Nanobody design against a DUF1398 protein

The target was a DUF1398 domain-containing protein from Hyphomicrobiales, possibly a single domain of it: MNTATIAECMTASFADTPFPLVVQKLAGAGVVSYRTDLMALRNTYYDGGSESFDERVPLADAPAIAATFDAGGVAETVKAIQRREIGYAEFLRRIMAAGCASYEVFFGGRKAVYVGRDGNAYVEPFPAAKT

The starting nanobody was: QVQLVESGGGLVQAGGSLRLSCAASGFEDDYFMEHWYRQAPGKEREWVAAINIDGDTTHYADSVKGRFTISRDNAKNTVYLQMNSLKPEDTAVYYCNVENYYPLIFADDYWGQGTQVTVSA

Folding the sequences together gives this model.
Amino acid sequence: MNTATIAECMTASFADTPFPLVVQKLAGAGVVSYRTDLMALRNTYYDGGSESFDERVPLADAPAIAATFDAGGVAETVKAIQRREIGYAEFLRRIMAAGCASYEVFFGGRKAVYVGRDGNAYVEPFPAAKT
Amino acid sequence: QVQLVESGGGLVQAGGSLRLSCAASGFEDDYFMEHWYRQAPGKEREWVAAINIDGDTTHYADSVKGRFTISRDNAKNTVYLQMNSLKPEDTAVYYCNVENYYPLIFADDYWGQGTQVTVSA
């Protein structure tokens, strides 16, 4: 994996680069999936083989993660960032307040899976690449 | 152009059932999630349920789990909300919503006009 490109994608996310463009750039770096651990504020990126790369999520003043998973709160937060009403830092804060402990993005499956402390989940599909 | 038409609302006594329908037309390839929302008078809009376009993934608000079932008929391009064991607290205008997800332009999502559900004690 191209780890310099992966680090640029983290910077781009916090500069509010649209998620589909970030995914496209990560895929070009050799990433096939990644996990965001909101309890540890770390990302782990995976290639199609046995390679992994970890980096910190630079979120200042992260809120406590709620004990109960609020799937509706996650759904509304996804809508808010898709509408460009909020940026990526606020997106992370809101899903943490909604009880999201981690999420995984699967490029082959074209979905993000948000998971709470109790194992409840919300699955958000994203489109196939279009020009 | 996408159009969403809700139907099936009405007046029902507590403990009763209703089935809401959302008929969609003018679909393009980029619609991935369909949602039901509700809004009671003087309250904020509340998310109720979601289903993906394939119909194999569903989600519910805690307040409706076990009572409401979202489903999809791909042949009719219609999403259903089966509402059982209705309570007066379920009284609201119910809205169908389709999520559009685009890479560079996050176009607005689409809403129907709503259908009234009234549950009497």
């Amino acid at each position: 994996m191209n780890t310099a490109t992966i680090a640029e994608c983290m910077t781009a996310s916090f500069a509010d680069t649209p998620f589909p463009l970030v995914v496209q750039k990560l895929a070009g770096a050799g990433v096939v999936s990644y996990r965001t651990d909101l309890m540890a504020l770390r990302n782990t990126y995976y290639d199609g083989g046995s390679e992994s790369f970890d980096e910190r999520v630079p979120l200042a003043d992260a809120p406590a993660i709620a004990a109960t998973f609020d799937a509706g709160g996650v759904a509304e937060t996804v809508k808010a960032i898709q509408r460009r009403e909020i940026g990526y830092a606020e997106f992370l804060r809101r899903i943490m307040a909604a009880g999201c402990a981690s999420y995984e993005v699967f490029f082959g499956g074209r979905k993000a899976v948000y998971v709470g402390r109790d194992g409840n989940a919300y699955v958000e599909p994203f489109p196939a690449a279009k020009t | 152009q996408v159009q969403l038409v809700e139907s099936g609302g009405g007046l029902v006594q507590a403990g009763g059932s209703l089935r809401l329908s959302c008929a969609a037309s003018g679909f393009e390839d980029d619609y991935f999630m369909e949602h039901w929302y509700r809004q009671a008078p003087g309250k904020e809009r509340e998310w109720v349920a979601a289903i993906n376009i394939d119909g194999d993934t569903t989600h519910y608000a805690d307040s409706v789990k076990g009572r409401f079932t979202i489903s999809r008929d791909n042949a009719k391009n219609t999403v259903y909300l089966q509402m059982n064991s209705l309570k007066p607290e379920d009284t609201a205008v119910y809205y169908c919503n389709v999520e559009n997800y685009y890479p560079l332009i996050f176009a607005d999502d689409y809403w129907g006009q709503g259908t009234q559900v009234t549950v009497s004690a």

On the target, the site took in a helical face bearing Glu76, Lys79, Gln82 and Arg83, a strand from Ala121 to Pro125 with the loop after it, and a patch around Pro18 to Leu21. The nanobody met the helical face with CDR3, framework residues and His35, and the strand with CDR1 and CDR2. Both chains are numbered sequentially, not by an antibody scheme.

All structures were modeled, and every binding outcome is a prediction drawn from those models, not a measurement. Each mutant was made from the best design so far, called the baseline, and compared with it.

Mutant 1. Asp29Tyr in CDR1 with Phe106Leu in CDR3 was predicted to be harmful. The binder's Asp29 had only grazed target Lys130, while Phe106 had rested against target Pro18 and Arg84. The mutant could not be placed reliably, so its contacts offered no explanation, and neither change was kept.

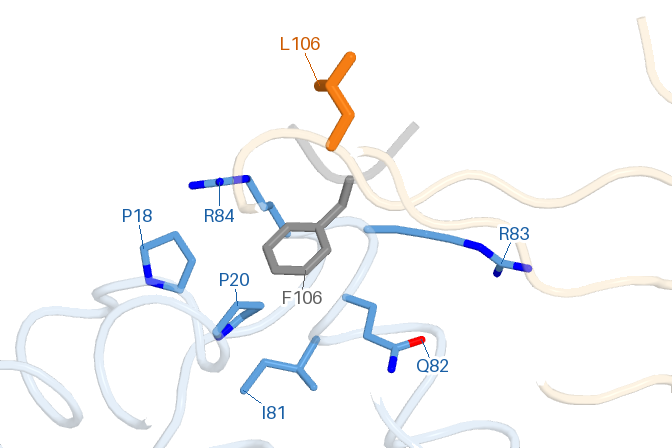
Phe106Leu near target Pro18 and Arg84, with the old side chain in gray, the new one in orange and target residues in blue. These views use one predicted model apiece and draw its polar contacts as dashes; the discussion ignores those that don't recur across predictions.

Mutant 2. With Glu99Met, Ile105Phe and Asp109Glu, all in CDR3, computed binding went up. Glu99 had sat close to the like charge of target Glu124, whereas neutral methionine lay against target Lys79 and Gln82. Phe105 reached target Pro20, where isoleucine had made no steady contact. The longer Glu109 kept the salt bridges to target Lys79 and Arg83 and also leaned on the arginine. Relieved repulsion and added contact could both have helped, and the three changes entered the baseline together.

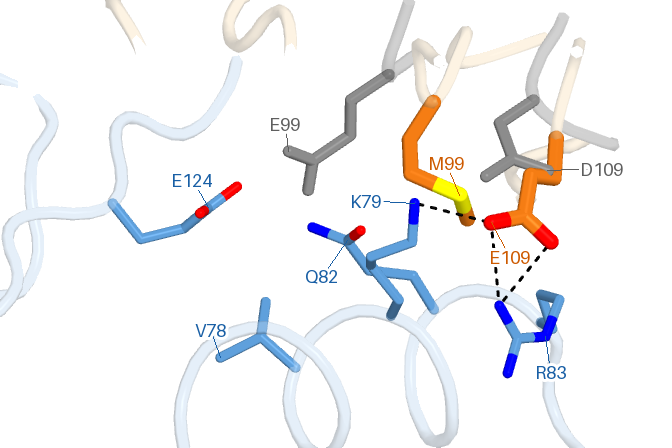
Glu99Met and Asp109Glu beside target Lys79, Gln82, Arg83 and Glu124.

Mutant 3. Asn97Asp and Phe106Gln, both in CDR3, gave a better predicted binder. Aspartate, similar to asparagine in shape but charged, turned a hydrogen bond with target Lys79 into a salt bridge. Gln106 stayed against target Arg84 but gave up the phenylalanine's contact with Pro18. The charge pair was a plausible source of the gain, though it was not tested alone. Both changes were carried forward.

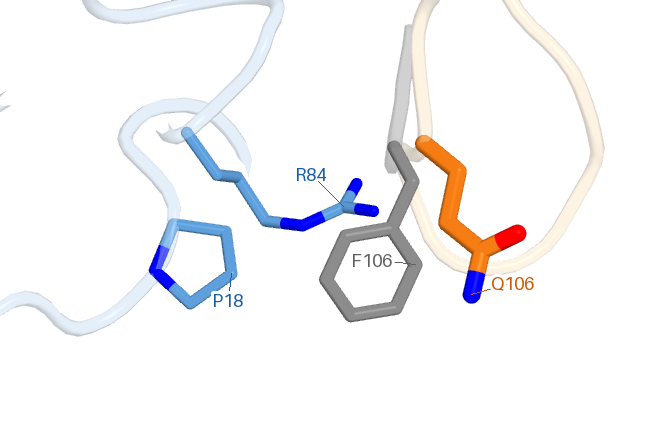
Phe106Gln with target Pro18 and Arg84.

Mutant 4. Met99His alone sent computed binding sharply down. Methionine had stretched along target Lys79, Gln82 and Arg83, but histidine touched only Lys79. The binder's Phe105 also lost its contacts with target Pro20 and Ala129. A short, rigid ring apparently could not follow the helix surface as a flexible chain did, and Met99 stayed.

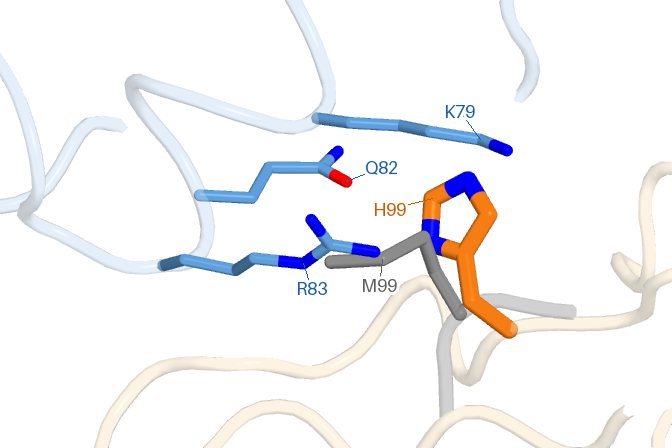
Met99His against target Lys79, Gln82 and Arg83.

Mutant 5. The predicted effect of Asp97Glu with Ala107Ser, both in CDR3, was negative. Glu97 still paired with target Lys79, and Ser107 still touched target Gln82, but the pose shifted. The binder's Tyr31 gained a contact with target Pro127, while its Tyr37 lost a hydrogen bond to Lys79 and its Phe105 left Pro20 and Ala129. A longer acid or a more polar residue at 107 may have displaced the binder despite the preserved local contacts. The baseline was unchanged.

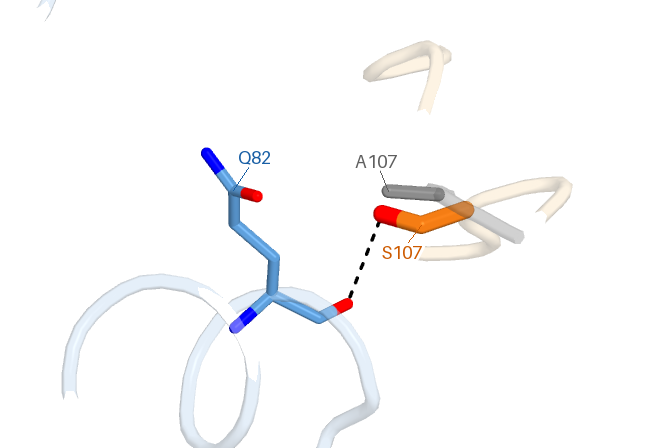
Ala107Ser next to target Gln82.

Mutant 6. Phe32Tyr in CDR1 with Met99Gln in CDR3 scored above the baseline. Tyr32 lay on target Pro125 and Pro127, just as phenylalanine had. Gln99 kept contact with target Lys79 and Arg83 and added hydrogen bonds to the Lys79 backbone, Gln82 and Arg83, although the binder's Phe105 lost touch with target Ala129. Glutamine offers roughly methionine's reach with a polar tip, which probably suited this polar helix face. The pair was adopted, with neither share of the gain isolated.

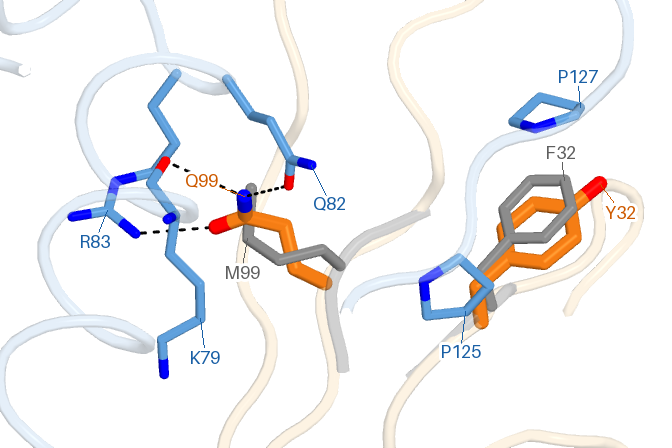
Met99Gln and Phe32Tyr with target Lys79, Gln82, Arg83, Pro125 and Pro127.

Mutant 7. His35Lys in CDR1 with Phe105Met in CDR3 was predicted to be very harmful. In the baseline, His35 touched target Lys79, and Phe105 now sat on target Pro18 and Leu21. No dependable pose emerged for the mutant. A positive charge beside Lys79 could have been repelled, and losing the aromatic ring could also have mattered. Both changes were dropped.

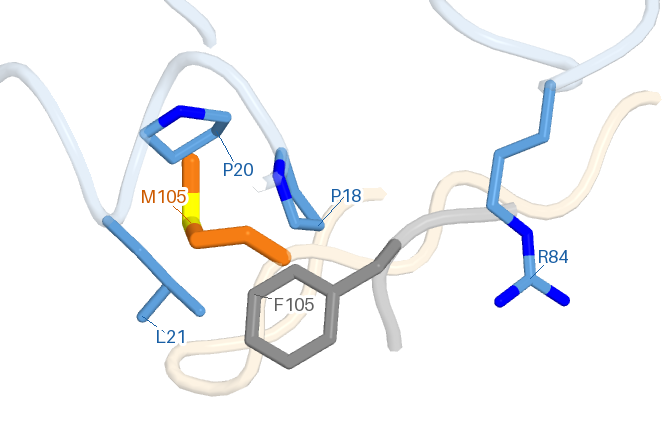
Phe105Met near target Pro18, Pro20 and Leu21.

Mutant 8. Tyr32Phe with Asp97Gly made a much poorer predicted binder. The model gave no trustworthy arrangement to replace Tyr32's contacts with target Pro125 and Pro127 or Asp97's salt bridge to target Lys79. Since Phe32 had served in earlier baselines, suspicion fell more on glycine, which removed the charge and may have loosened the base of CDR3. The baseline stood.

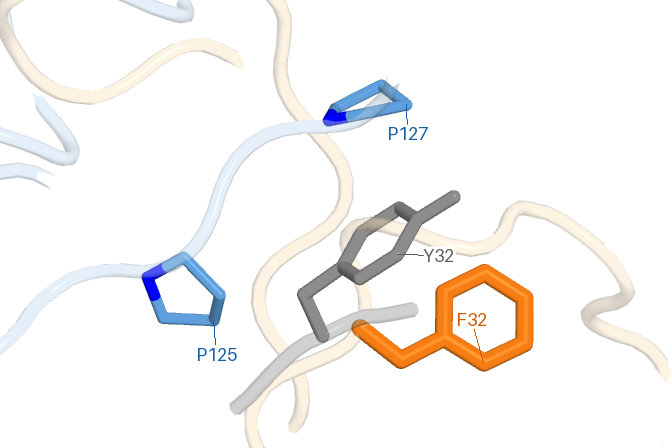
Tyr32Phe by target Pro125 and Pro127, with the mutant laid onto the earlier design's pose.

Mutant 9. Tyr32Ile with Tyr102Asp in CDR3 was predicted to be harmless, scoring about level with the baseline. Ile32 kept contact with target Pro127 but not Pro125, which the binder's Asn52 now touched. The binder's Met33 lost target Tyr122, and its His59 lost a hydrogen bond to the target's Ala121 backbone. Neither residue at binder position 102 made steady contact. The strand contacts had rearranged for no net benefit, so neither change was taken up.

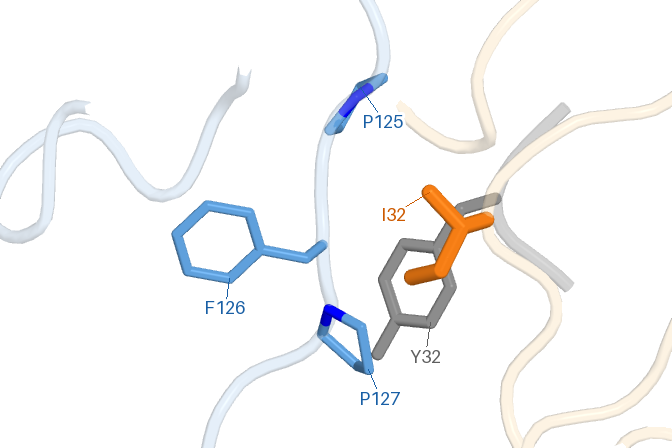
Tyr32Ile beside target Pro125, Phe126 and Pro127.

Mutant 10. Tyr32Leu, made alone, was predicted to be helpful. Leucine retained the tyrosine's contacts with target Pro125 and Pro127 and also reached Phe126 between them. A compact, nonpolar side chain seemed to fit this proline-rich stretch more closely than the phenol ring had. Leu32 joined the baseline.

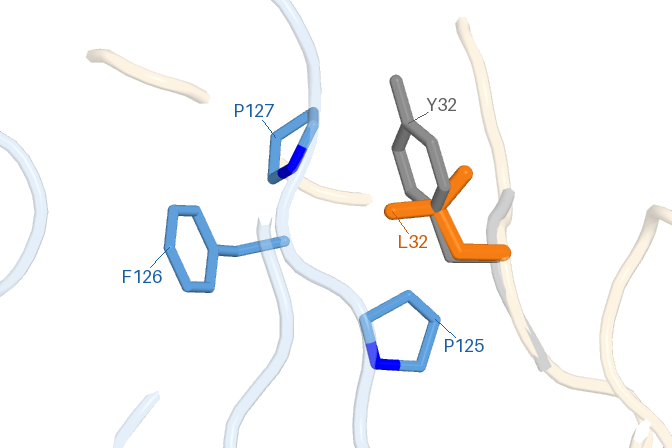
Tyr32Leu against target Pro125, Phe126 and Pro127.

Mutant 11. Leu32Ile and Met33Ile, neighbors in CDR1, scored far below the baseline. Leu32 had covered target Pro125 through Pro127, and Met33 had met target Tyr122 and Pro125. The mutant's placement was too uncertain to read. Isoleucine branches close to the backbone and lacks methionine's reach, so the pair may have fitted the strand poorly. Neither was retained.

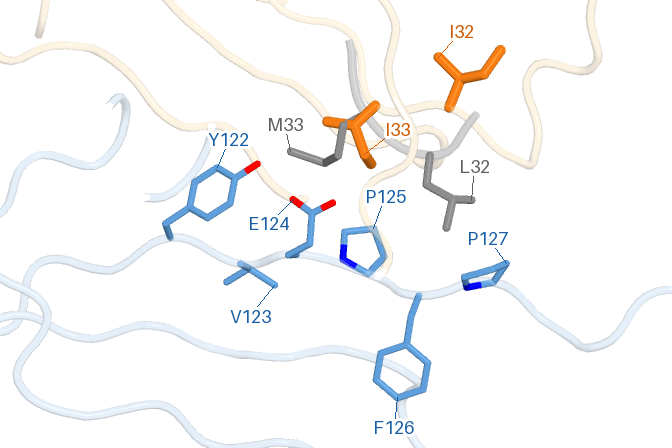
Met33Ile and Leu32Ile along target Tyr122 to Pro127, with the mutant laid onto the earlier design's pose.

Mutant 12. Glu109Tyr by itself had a strongly negative predicted effect. Glutamate had formed salt bridges with target Lys79 and Arg83, and with tyrosine there the complex found no reliable pose. This suggested that the basic pair needed an acidic partner here, although the ring's bulk may have contributed. Glu109 remained.

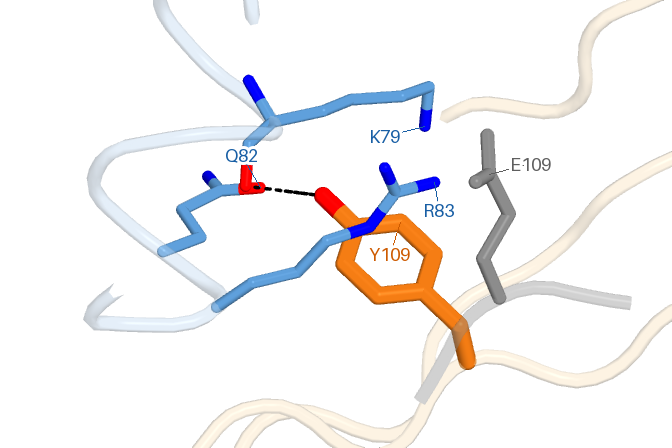
Glu109Tyr facing target Lys79, Gln82 and Arg83.

Mutant 13. Computed binding fell steeply with Leu32Ile and Ala107Thr. Ile32 still touched target Pro125, Phe126 and Pro127. Ala107 had nestled against target Gln82 and Arg83, with a backbone-to-backbone hydrogen bond to Gln82; threonine bonded to that backbone but lost the close fit. The binder's Gln99 also lost its hydrogen bond to the Lys79 backbone and all contact with Arg83. Crowding at 107 was a plausible cause, though a cost from Ile32 could not be excluded. Both were set aside.

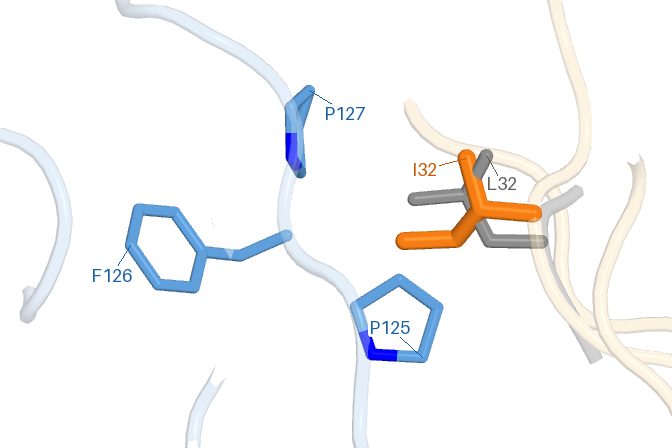
Leu32Ile with target Pro125, Phe126 and Pro127.

Mutant 14. His59Phe in CDR2 with Phe105Ile yielded a far poorer predicted binder. His59 had hydrogen-bonded to the backbone of target Ala121 and Val123 while touching Tyr122 and Val123. Phenylalanine has no polar ring atoms for such bonds, and Ile105 removed the ring that had met target Pro18 and Leu21. With the mutant's pose unresolved, either loss might have been responsible, and the baseline held.

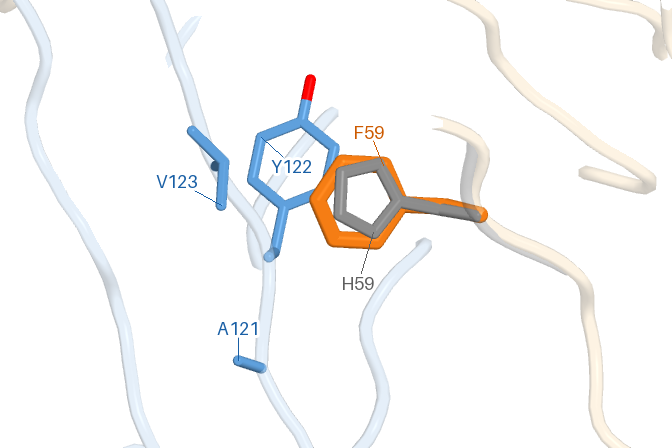
His59Phe by target Ala121, Tyr122 and Val123, with the mutant laid onto the earlier design's pose.

Mutant 15. For Tyr31Asp with Leu32Tyr, both in CDR1, the predicted effect was heavily negative, and the pose was uncertain. Tyr31 had made no steady target contact, and Tyr32 undid the leucine that had reached target Phe126. Tyr32 had been compatible with a well-defined complex before, so the aspartate may have added to the damage, for reasons the contacts did not show. Neither change went forward.

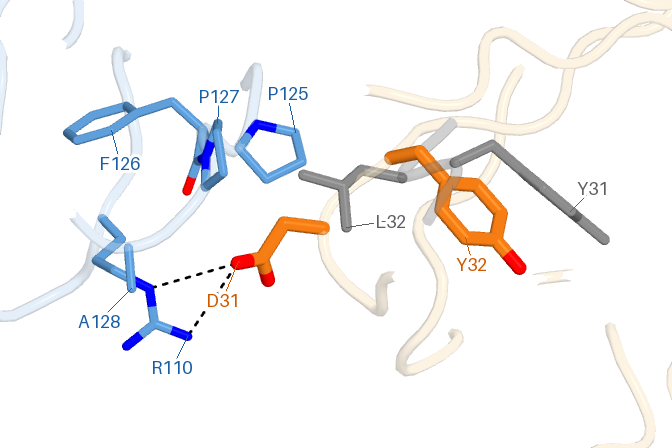
Leu32Tyr and Tyr31Asp near target Arg110 and Pro125 to Ala128.

Mutant 16. Leu32Phe, Gln99Tyr and Ala107Trp together scored far below the baseline. Phe32 made no steady contact with the target. Tyr99 still touched target Lys79 but traded glutamine's hydrogen bonds along the helix for one to Glu124. Trp107 lay against target Lys79, Gln82 and Arg83 without the backbone bond to Gln82, and the binder's Glu109 no longer leaned on Arg83. The larger rings apparently did not make up for the precise contacts they displaced, and none was kept.

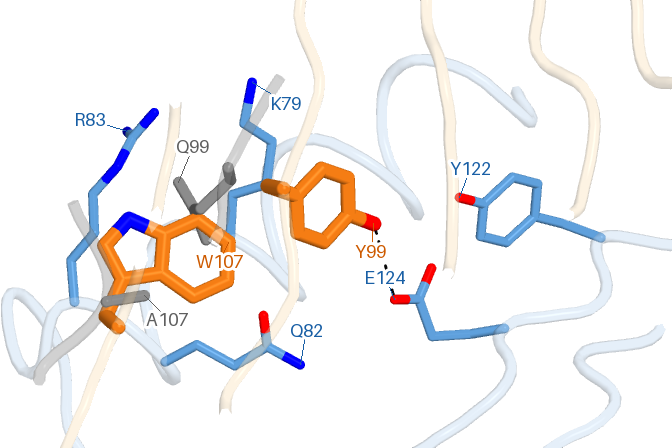
Gln99Tyr and Ala107Trp among target Lys79, Gln82, Arg83, Tyr122 and Glu124.

The best design was mutant 10, a far better predicted binder than the start, with a confidently modeled interface. It carried Phe32Leu, Asn97Asp, Glu99Gln, Ile105Phe, Phe106Gln and Asp109Glu: QVQLVESGGGLVQAGGSLRLSCAASGFEDDYLMEHWYRQAPGKEREWVAAINIDGDTTHYADSVKGRFTISRDNAKNTVYLQMNSLKPEDTAVYYCDVQNYYPLFQADEYWGQGTQVTVSA

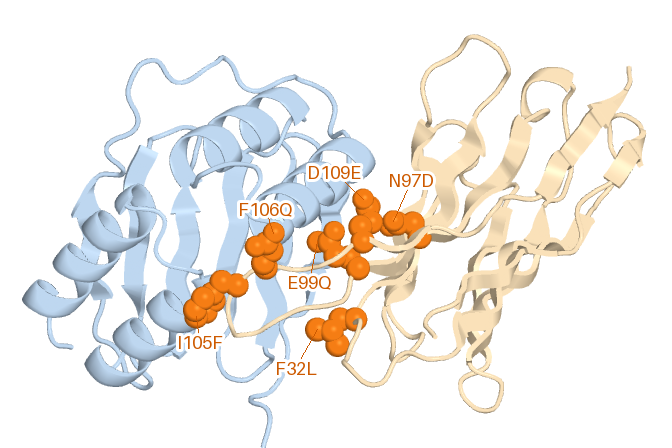
The final complex, with the target in pale blue, the binder in pale orange and side chains that differ from the start as orange spheres.

Along the target's helix, the predictions favored acids facing Lys79 and Arg83, with aspartate at binder position 97 and glutamate at 109. They also favored a flexible, neutral hydrogen-bonding glutamine at 99 and a small alanine at 107, close to the Gln82 backbone. The binder's His35 and Tyr37 completed the surroundings of Lys79.

Along the target's strand and the following loop, the favored binder residues were leucine at 32 for Pro125 through Pro127, methionine at 33 for Tyr122 and Pro125, and histidine at 59 for the exposed backbone. Phenylalanine at binder position 105 covered target Pro18 and Leu21. The binder's Trp47, Thr57 and Tyr101 also made contact but were never varied.

The predictions argued against rings at binder position 99, loss of the acid at 97 or 109, anything larger than alanine at 107, and a positive charge beside target Lys79. Only Tyr32Leu, Met99His and Glu109Tyr were tested singly, so the other preferences rested on combined changes and were less certain.